The target was the bacterial co-chaperone DjlA N-terminal domain-containing protein: MDIGLNGFSAAQQRALLELLVLAMYADGHLTTIEDEQLQKLLTAFGHTEEFDRQREFDAAVTRMRPFAQSIQKAKEQALLLADAFTTRSQQKQVYGAVQQMMTSDQHVSSWESTLLSELGLKFRM

The starting binder was a 123-residue nanobody: QVQLQESGGGLVQAGSSLRLACAATGSTFDIIIMGWYRQAPGKQRGMVAIISRDGVTNYADSVKGRFTISRDNAKNTVYLQMNSLKPEDTATYYCHALSSRRTSREREFTDYWGQGTQVTVSS

Predicted structure:
């Protein structure tokens, strides 16, 4: 894996995508701005074709579905995913990405606010 | 819109096997996940097994190693092979599909559900 592309391994890229997918379950849709940001992220991870981006997105949604029905399960899973990011620089990038996903929306839900707060505590933000 | 039709439920003895099938019709192009949820009397509906269109699976812990989900994208059909059935598997099994569709303003996610098929496992 080319670590220099955005500083994340393939496993870290998957974990970031999964964190973002967990955050979006609050209202069941993404704005066009949020969807474009997700597409840019997947492109930066090397998925330059739309079919490949959709495959990675679908897989992440599938892996995260068990946690989407309970904020407590979602919190636990988010903290496990966060364990993949061990440097301060990585943690700032992940926190910023999750925060940006939420603030692109006109409303930050209780779900999203809770997940961001937990991630902030984990990363000492 | 999406219509889901389940088949294959029934009454069996513990230790037996069953195979459920669910066919999707209608606007099936946008279906990204298909799978099965179940609900026993007095319980909330819970995930059993789901599969993405590229074959990525996820199973509830209680069924891992006993149940196998598979998907035929050409037929828009999902299958659940249920082996080593236990009385605790008794429930109404609902086929589920998750659709994801991009519009000019947003990407929307829609859940579709079948009417359910009963699985009863006697001791």
């Amino acid at each position: 894996m080319d670590i220099g592309l955005n500083g994340f391994s393939a496993a870290q890229q998957r974990a970031l995508l999964e964190l973002l997918v967990l955050a979006m379950y609050a209202d069941g849709h993404l704005t066009t701005i949020e969807d474009e940001q997700l597409q840019k992220l997947l492109t930066a991870f090397g998925h330059t074709e739309e079919f490949d981006r959709q495959r990675e997105f679908d897989a992440a949604v599938t892996r995260m579905r068990p946690f989407a029905q309970s904020i407590q399960k979602a919190k636990e899973q988010a903290l496990l995913l966060a364990d993949a990011f061990t440097t301060r620089s990585q943690q700032k990038q992940v926190y910023g990405a999750v925060q940006q996903m939420m603030t692109s929306d006109q409303h930050v839900s209780s779900w999203e606010s809770t997940l961001l707060s937990e991630l902030g505590l984990k990363f000492r933000m | 819109q999406v219509q889901l039709q389940e088949s294959g439920g029934g009454l069996v003895q513990a230790g037996s096997s069953l195979r459920l099938a669910c066919a999707a019709t209608g606007s099936t192009f946008d279906i990204i996940i298909m799978g099965w949820y179940r609900q026993a009397p007095g319980k909330q509906r819970g995930m059993v097994a789901i599969i993405s269109r590229d074959g990525v699976t996820n199973y509830a812990d209680s069924v891992k190693g006993r149940f196998t989900i598979s998907r035929d994208n050409a037929k828009n059909t999902v299958y659940l092979q249920m082996n080593s059935l236990k009385p605790e598997d008794t429930a109404t099994y609902y086929c589920h599909a998750l659709s994801s569709r991009r519009t000019s303003r947003e990407r929307e996610f829609t859940d579709y559900w079948g009417q359910g098929t009963q699985v009863t496992v006697s001791s």

The site comprised a target strand, His29 to Thr31, and neighbouring helical surfaces that included Asp35, Asp58 and Arg65. The nanobody's CDR3 ran along the strand, while CDR1 and CDR2 faced the helical surface. Numbering is sequential along each chain and follows no antibody scheme. All structures and changes in binding were computed, not measured. Each mutant was compared with the best design so far, termed the parent sequence.

## Mutant 1: F109I

Binder Phe109 lay against target Met24, Gly28, His29, Leu30 and Phe57. With F109I, affinity was predicted to fall. Isoleucine kept the backbone hydrogen bond to Gly28 and reached target Tyr25 but lost the other partners, suggesting that the broad ring filled this hollow better.

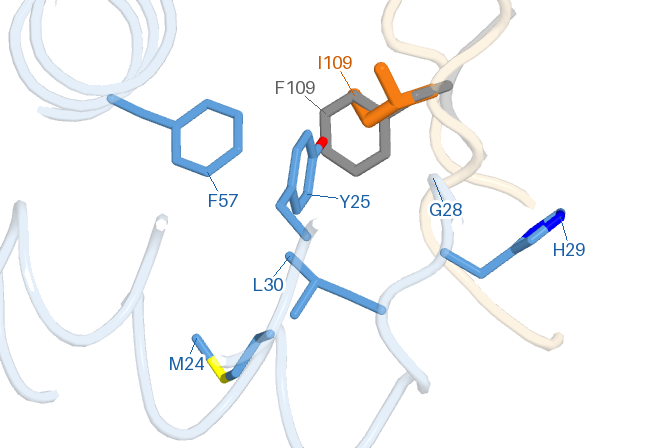
F109I (old side chain gray, new orange) with target Met24, Tyr25, Gly28, His29, Leu30 and Phe57 (blue). In every panel, a dashed line is a polar contact in that particular model; the text counts only contacts that most of the models share.

## Mutant 2: F109L and D111R

These replacements removed the same ring and binder Asp111's salt bridge to target Arg65. Together they were expected to weaken binding greatly. No reliable placement emerged. Lost packing and repulsion from Arg65 were both plausible, but could not be separated.

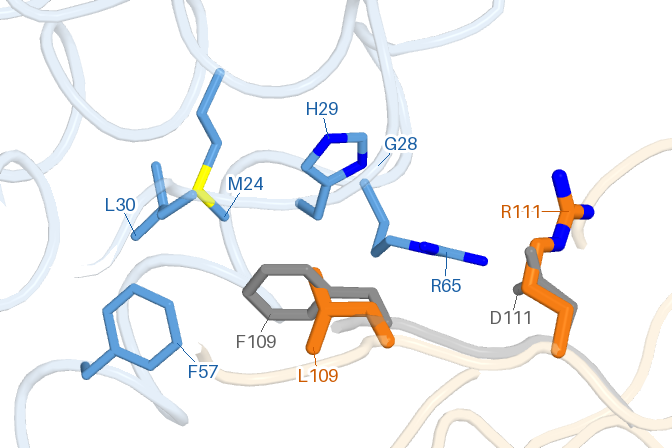
F109L and D111R superposed on the parent's pose, near target Leu30, Phe57 and Arg65.

## Mutant 3: E106A

Binder Glu106 touched target His29 and Thr31. Carrying E106A, the modelled complex appeared about as stable as the parent's. Alanine lost Thr31 but retained His29 and a backbone hydrogen bond to target Thr32, so the carboxylate seemed dispensable.

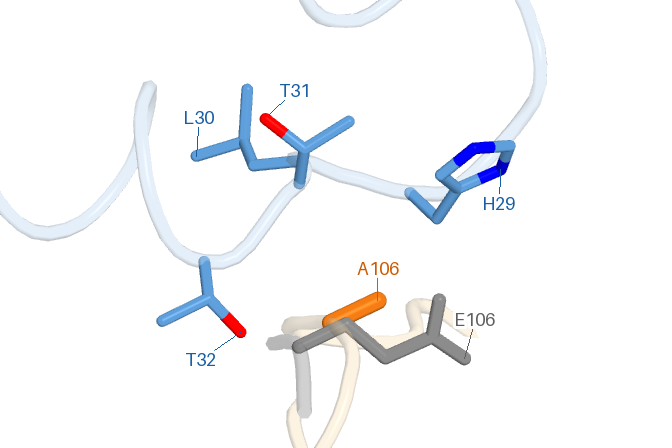
E106A beside target His29 to Thr32.

## Mutant 4: F109V

F109V put a small, branched side chain in place of the binder ring that met target Leu30 and Phe57. This mutant was predicted to bind far less avidly than the parent sequence. It could not be positioned reliably, perhaps because valine left too much of the hollow empty.

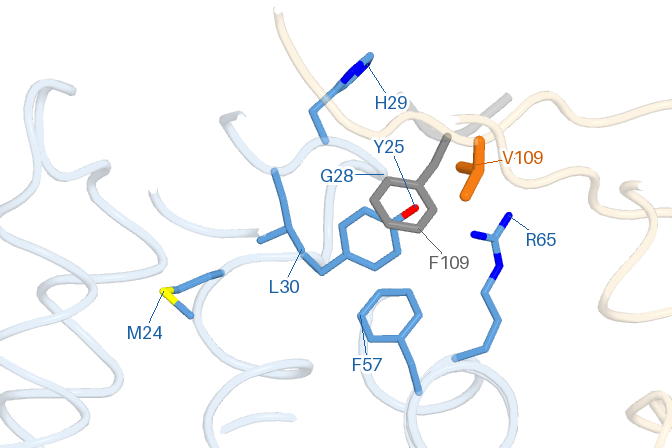
F109V with target residues including Met24, Leu30 and Phe57.

## Mutant 5: I50Y

Binder Ile50, in CDR2, rested on target Thr62 and Arg65. With I50Y, computed affinity fell. Tyrosine kept only Arg65, and although binder Ser52 now met Thr62, binder Asn58 lost its hydrogen bond there. The larger ring probably disturbed a close fit.

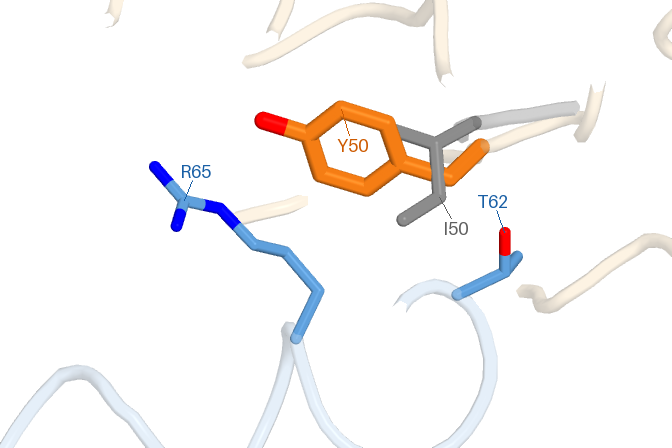
I50Y with target Thr62 and Arg65.

## Mutant 6: R107M

Binder Arg107 formed a salt bridge with target Asp35 and paired its backbone with target Leu30. R107M was expected to weaken binding. Methionine preserved the pairing and touched target Phe57, but the bridge disappeared, as did that between binder Arg102 and target Glu50. Hydrophobic contact apparently could not replace the charge.

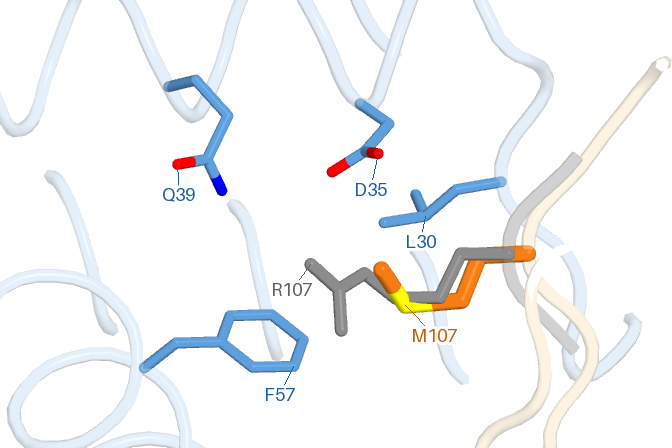
R107M with target Leu30, Asp35, Gln39 and Phe57.

## Mutant 7: N58D

Binder Asn58 hydrogen-bonded to the backbone of target Thr62 and Arg63 and touched Pro66. Carrying N58D, the modelled complex appeared much less stable. Aspartate only grazed Arg63 and Pro66, and several contacts elsewhere were lost. Burying a charge here was probably costly.

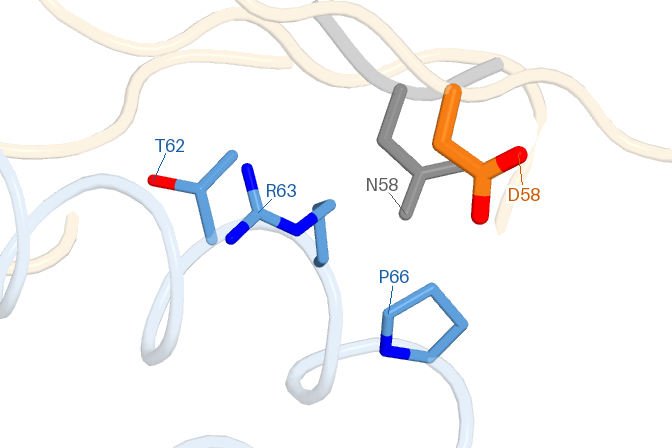
N58D with target Thr62, Arg63 and Pro66.

## Mutant 8: S52G and R102L

Binder Ser52 skirted target Asp58 and Thr62, while binder Arg102 bridged to target Asp35 and Glu50. The double mutant was predicted to bind about as avidly as the parent sequence. Both new residues made only marginal contact. The lost bridges seemed expendable, possibly because binder Arg107 still engaged Asp35.

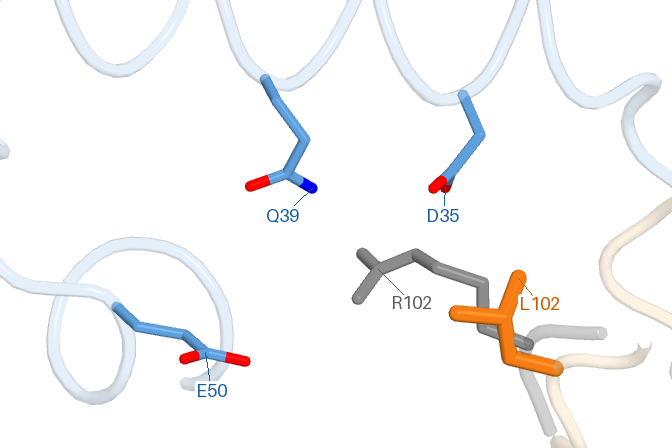
R102L with target Asp35, Gln39 and Glu50.

## Mutant 9: R53L and F109T

Binder Arg53 touched target Gln54 and bridged to Asp58, while binder Phe109 occupied the hollow beside the strand. With both replaced, predicted affinity fell sharply. Leu53 found no stable partner, Thr109 hydrogen-bonded to target Leu30, and the nanobody shifted. Either loss could have contributed.

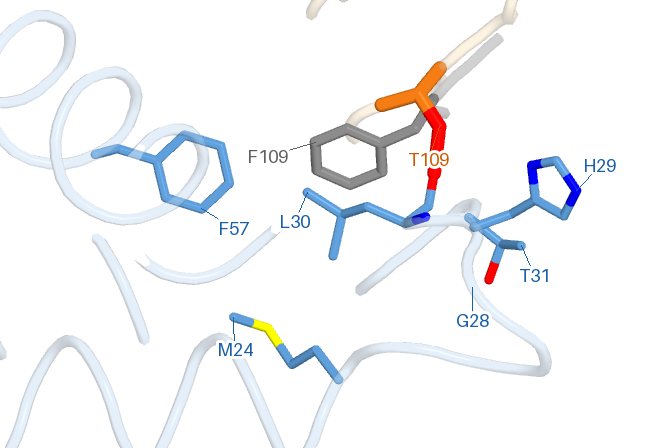
F109T with target residues including Gly28, Leu30 and Phe57.

## Mutant 10: N58K

N58K placed a positive charge where binder Asn58 had met target Thr62, Arg63 and Pro66. It was expected to weaken binding severely. The nanobody adopted a different pose, with lysine against target Asn6, suggesting that the original patch accepted neither charge.

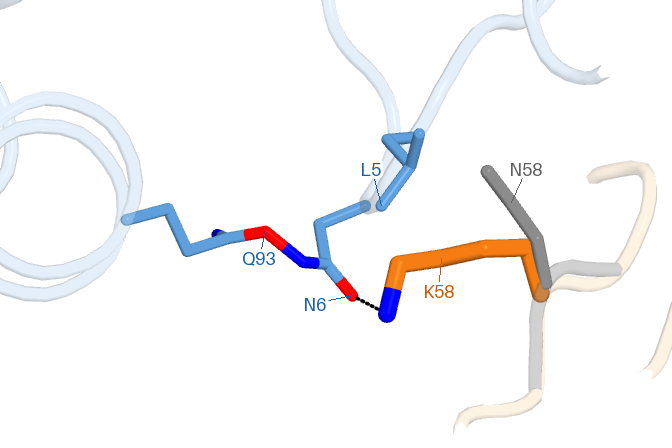
N58K, with the parent superposed on the mutant's pose, near target Leu5, Asn6 and Gln93.

## Mutant 11: H96Y

Binder His96, in CDR3, hydrogen-bonded to target Arg65. Carrying H96Y, the modelled complex appeared more stable, and this mutant became the parent sequence. Tyrosine kept the bond and also lay against the arginine, added contact that may explain the gain.

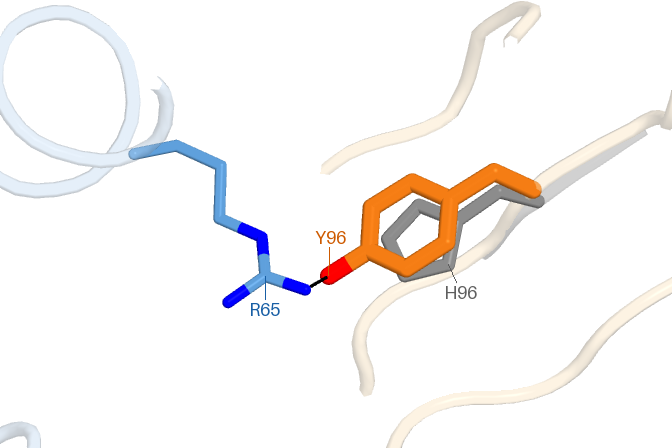
H96Y with target Arg65.

## Mutant 12: N58L

N58L removed the binder amide that bonded to the backbone of target Thr62 and Arg63. The mutant was predicted to bind about as avidly as the parent sequence and was not retained. Leucine rested against target Arg63 and Pro66. Neutral packing could apparently replace the hydrogen bonds, implicating charge in the aspartate and lysine results.

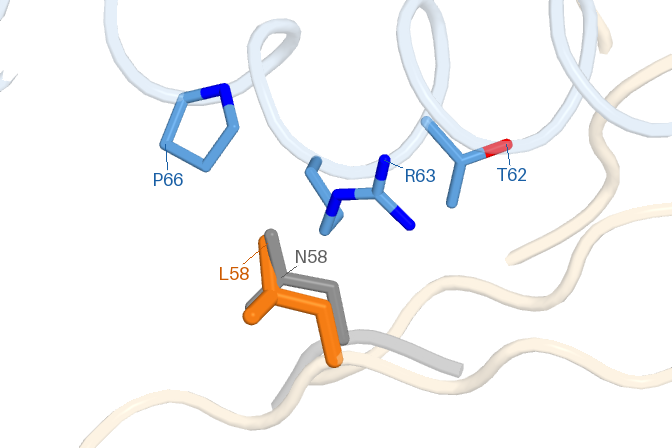
N58L with target Thr62, Arg63 and Pro66.

## Mutant 13: R53N

Binder Arg53 reached target Gln54 and Asp58. With R53N alone, computed affinity dropped steeply. The shorter, neutral asparagine made no persistent contact, pointing to the salt bridge with Asp58 as an anchor.

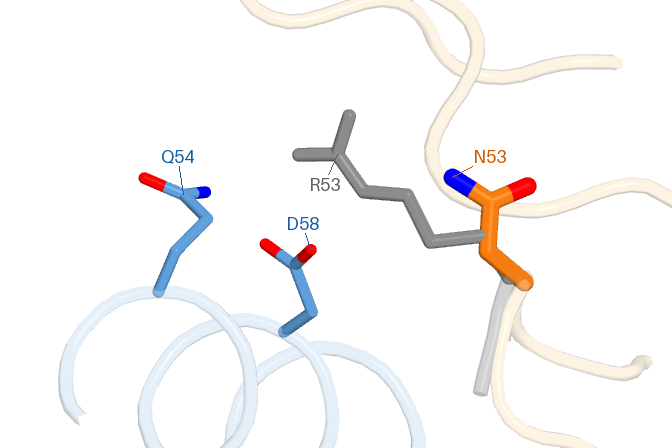
R53N with target Gln54 and Asp58.

## Mutant 14: D54Y and E106R

Binder Asp54 touched target Arg55 but sat near the like-charged Asp58, while binder Glu106 met target His29 and Thr32. The two replacements were expected to strengthen binding, and both entered the parent sequence. Tyr54 spread over target Phe51, Gln54, Arg55 and Asp58 and hydrogen-bonded to Gln54, whereas Arg106 kept the existing contacts. Broader packing and relieved repulsion offered an explanation, although neither replacement was tested alone.

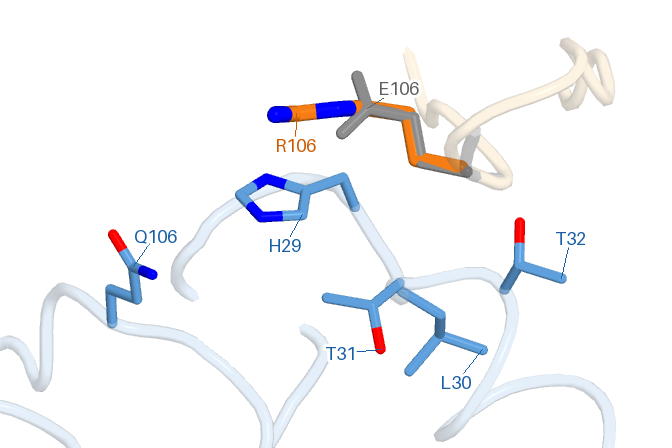
E106R with target His29 to Thr32 and Gln106.

## Mutant 15: S104E

Binder Ser104 bonded through its backbone to target Thr32. Carrying S104E, the modelled complex appeared about as stable as the parent's, and serine was kept. Glutamate made the same bond, so the side chain probably mattered little.

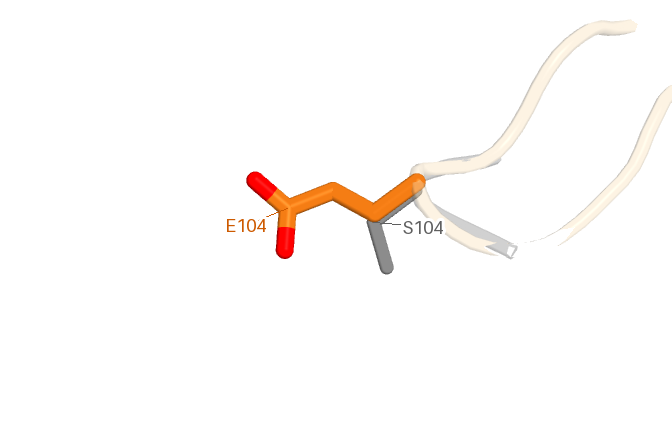
S104E, with no target residue near enough to draw.

## Mutant 16: Y96H

Y96H reverted the binder tyrosine that lay against and bonded to target Arg65. The revertant was predicted to bind about as avidly as the parent sequence, which kept Tyr96. Histidine scarcely reached Arg65, so the contacts did not explain this tolerance. Tyrosine's earlier advantage may have depended on the surrounding sequence.

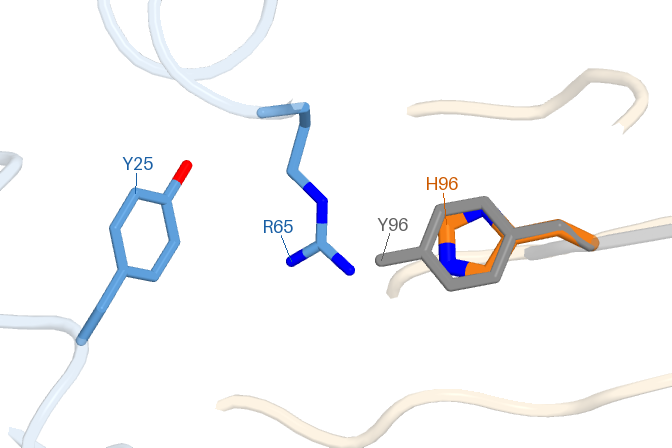
Y96H with target Tyr25 and Arg65.

## Mutant 17: R107N and D111F

Binder Arg107 and Asp111 bridged to target Asp35 and Arg65, respectively. With both replaced, predicted affinity fell greatly. The nanobody shifted, bringing Asn107 to target Ile33 and Phe111 to target His29 and Leu30. The two bridges may jointly have held CDR3 in register.

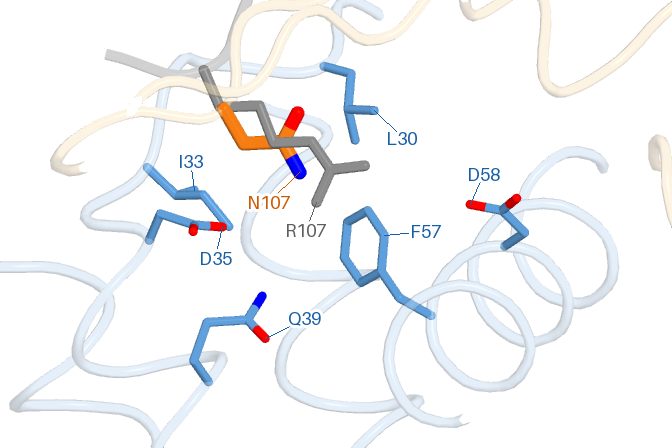
R107N with target residues including Leu30, Ile33 and Asp35.

## Mutant 18: V56T and R106E

Binder Val56 touched target Ala59 and Thr62, and binder Arg106 met target His29 and Thr32. The replacements were expected to leave binding essentially unchanged and were not retained. Both new residues kept these partners. Such tolerance of charge reversal at 106 suggested that D54Y had supplied the earlier joint gain.

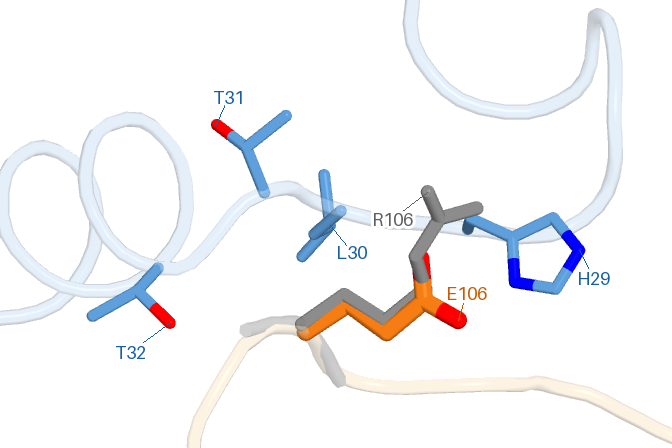
R106E beside target His29 to Thr32.

## Requirements of the site

The best design carried D54Y, H96Y and E106R and was predicted to bind far better than the starting nanobody, with a confidently modelled interface.

Its sequence was: QVQLQESGGGLVQAGSSLRLACAATGSTFDIIIMGWYRQAPGKQRGMVAIISRYGVTNYADSVKGRFTISRDNAKNTVYLQMNSLKPEDTATYYCYALSSRRTSRRREFTDYWGQGTQVTVSS

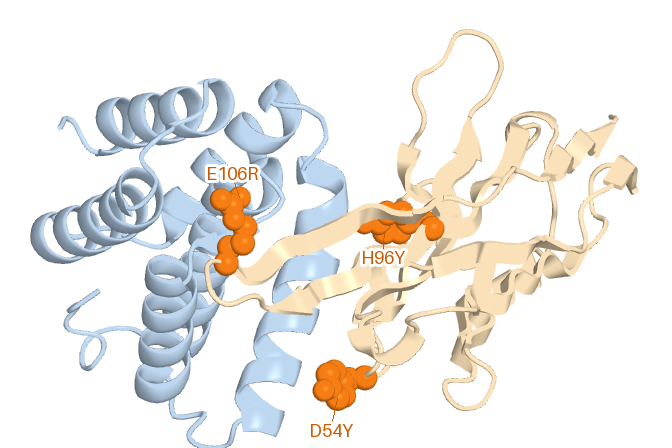
The final complex, with the target pale blue, the binder pale orange and the replaced side chains as orange spheres.

In the binder's CDR3, the predictions favored backbone pairing along the target strand, an aromatic Phe109 beside target Leu30 and Phe57, and a positive Arg107 opposite target Asp35. Target Arg65 appeared suited by binder Asp111, which was never replaced alone, and Tyr96, whose benefit varied with context. In CDR2, they favored Arg53 opposite target Asp58, isoleucine over tyrosine at 50, a neutral residue at 58 and, probably, tyrosine at 54.

Binder positions 52, 56, 102, 104 and 106 tolerated the replacements tried. The predictions argued against smaller, nonaromatic side chains at 109, either charge at 58, and removal of the positive charge at 53 or 107.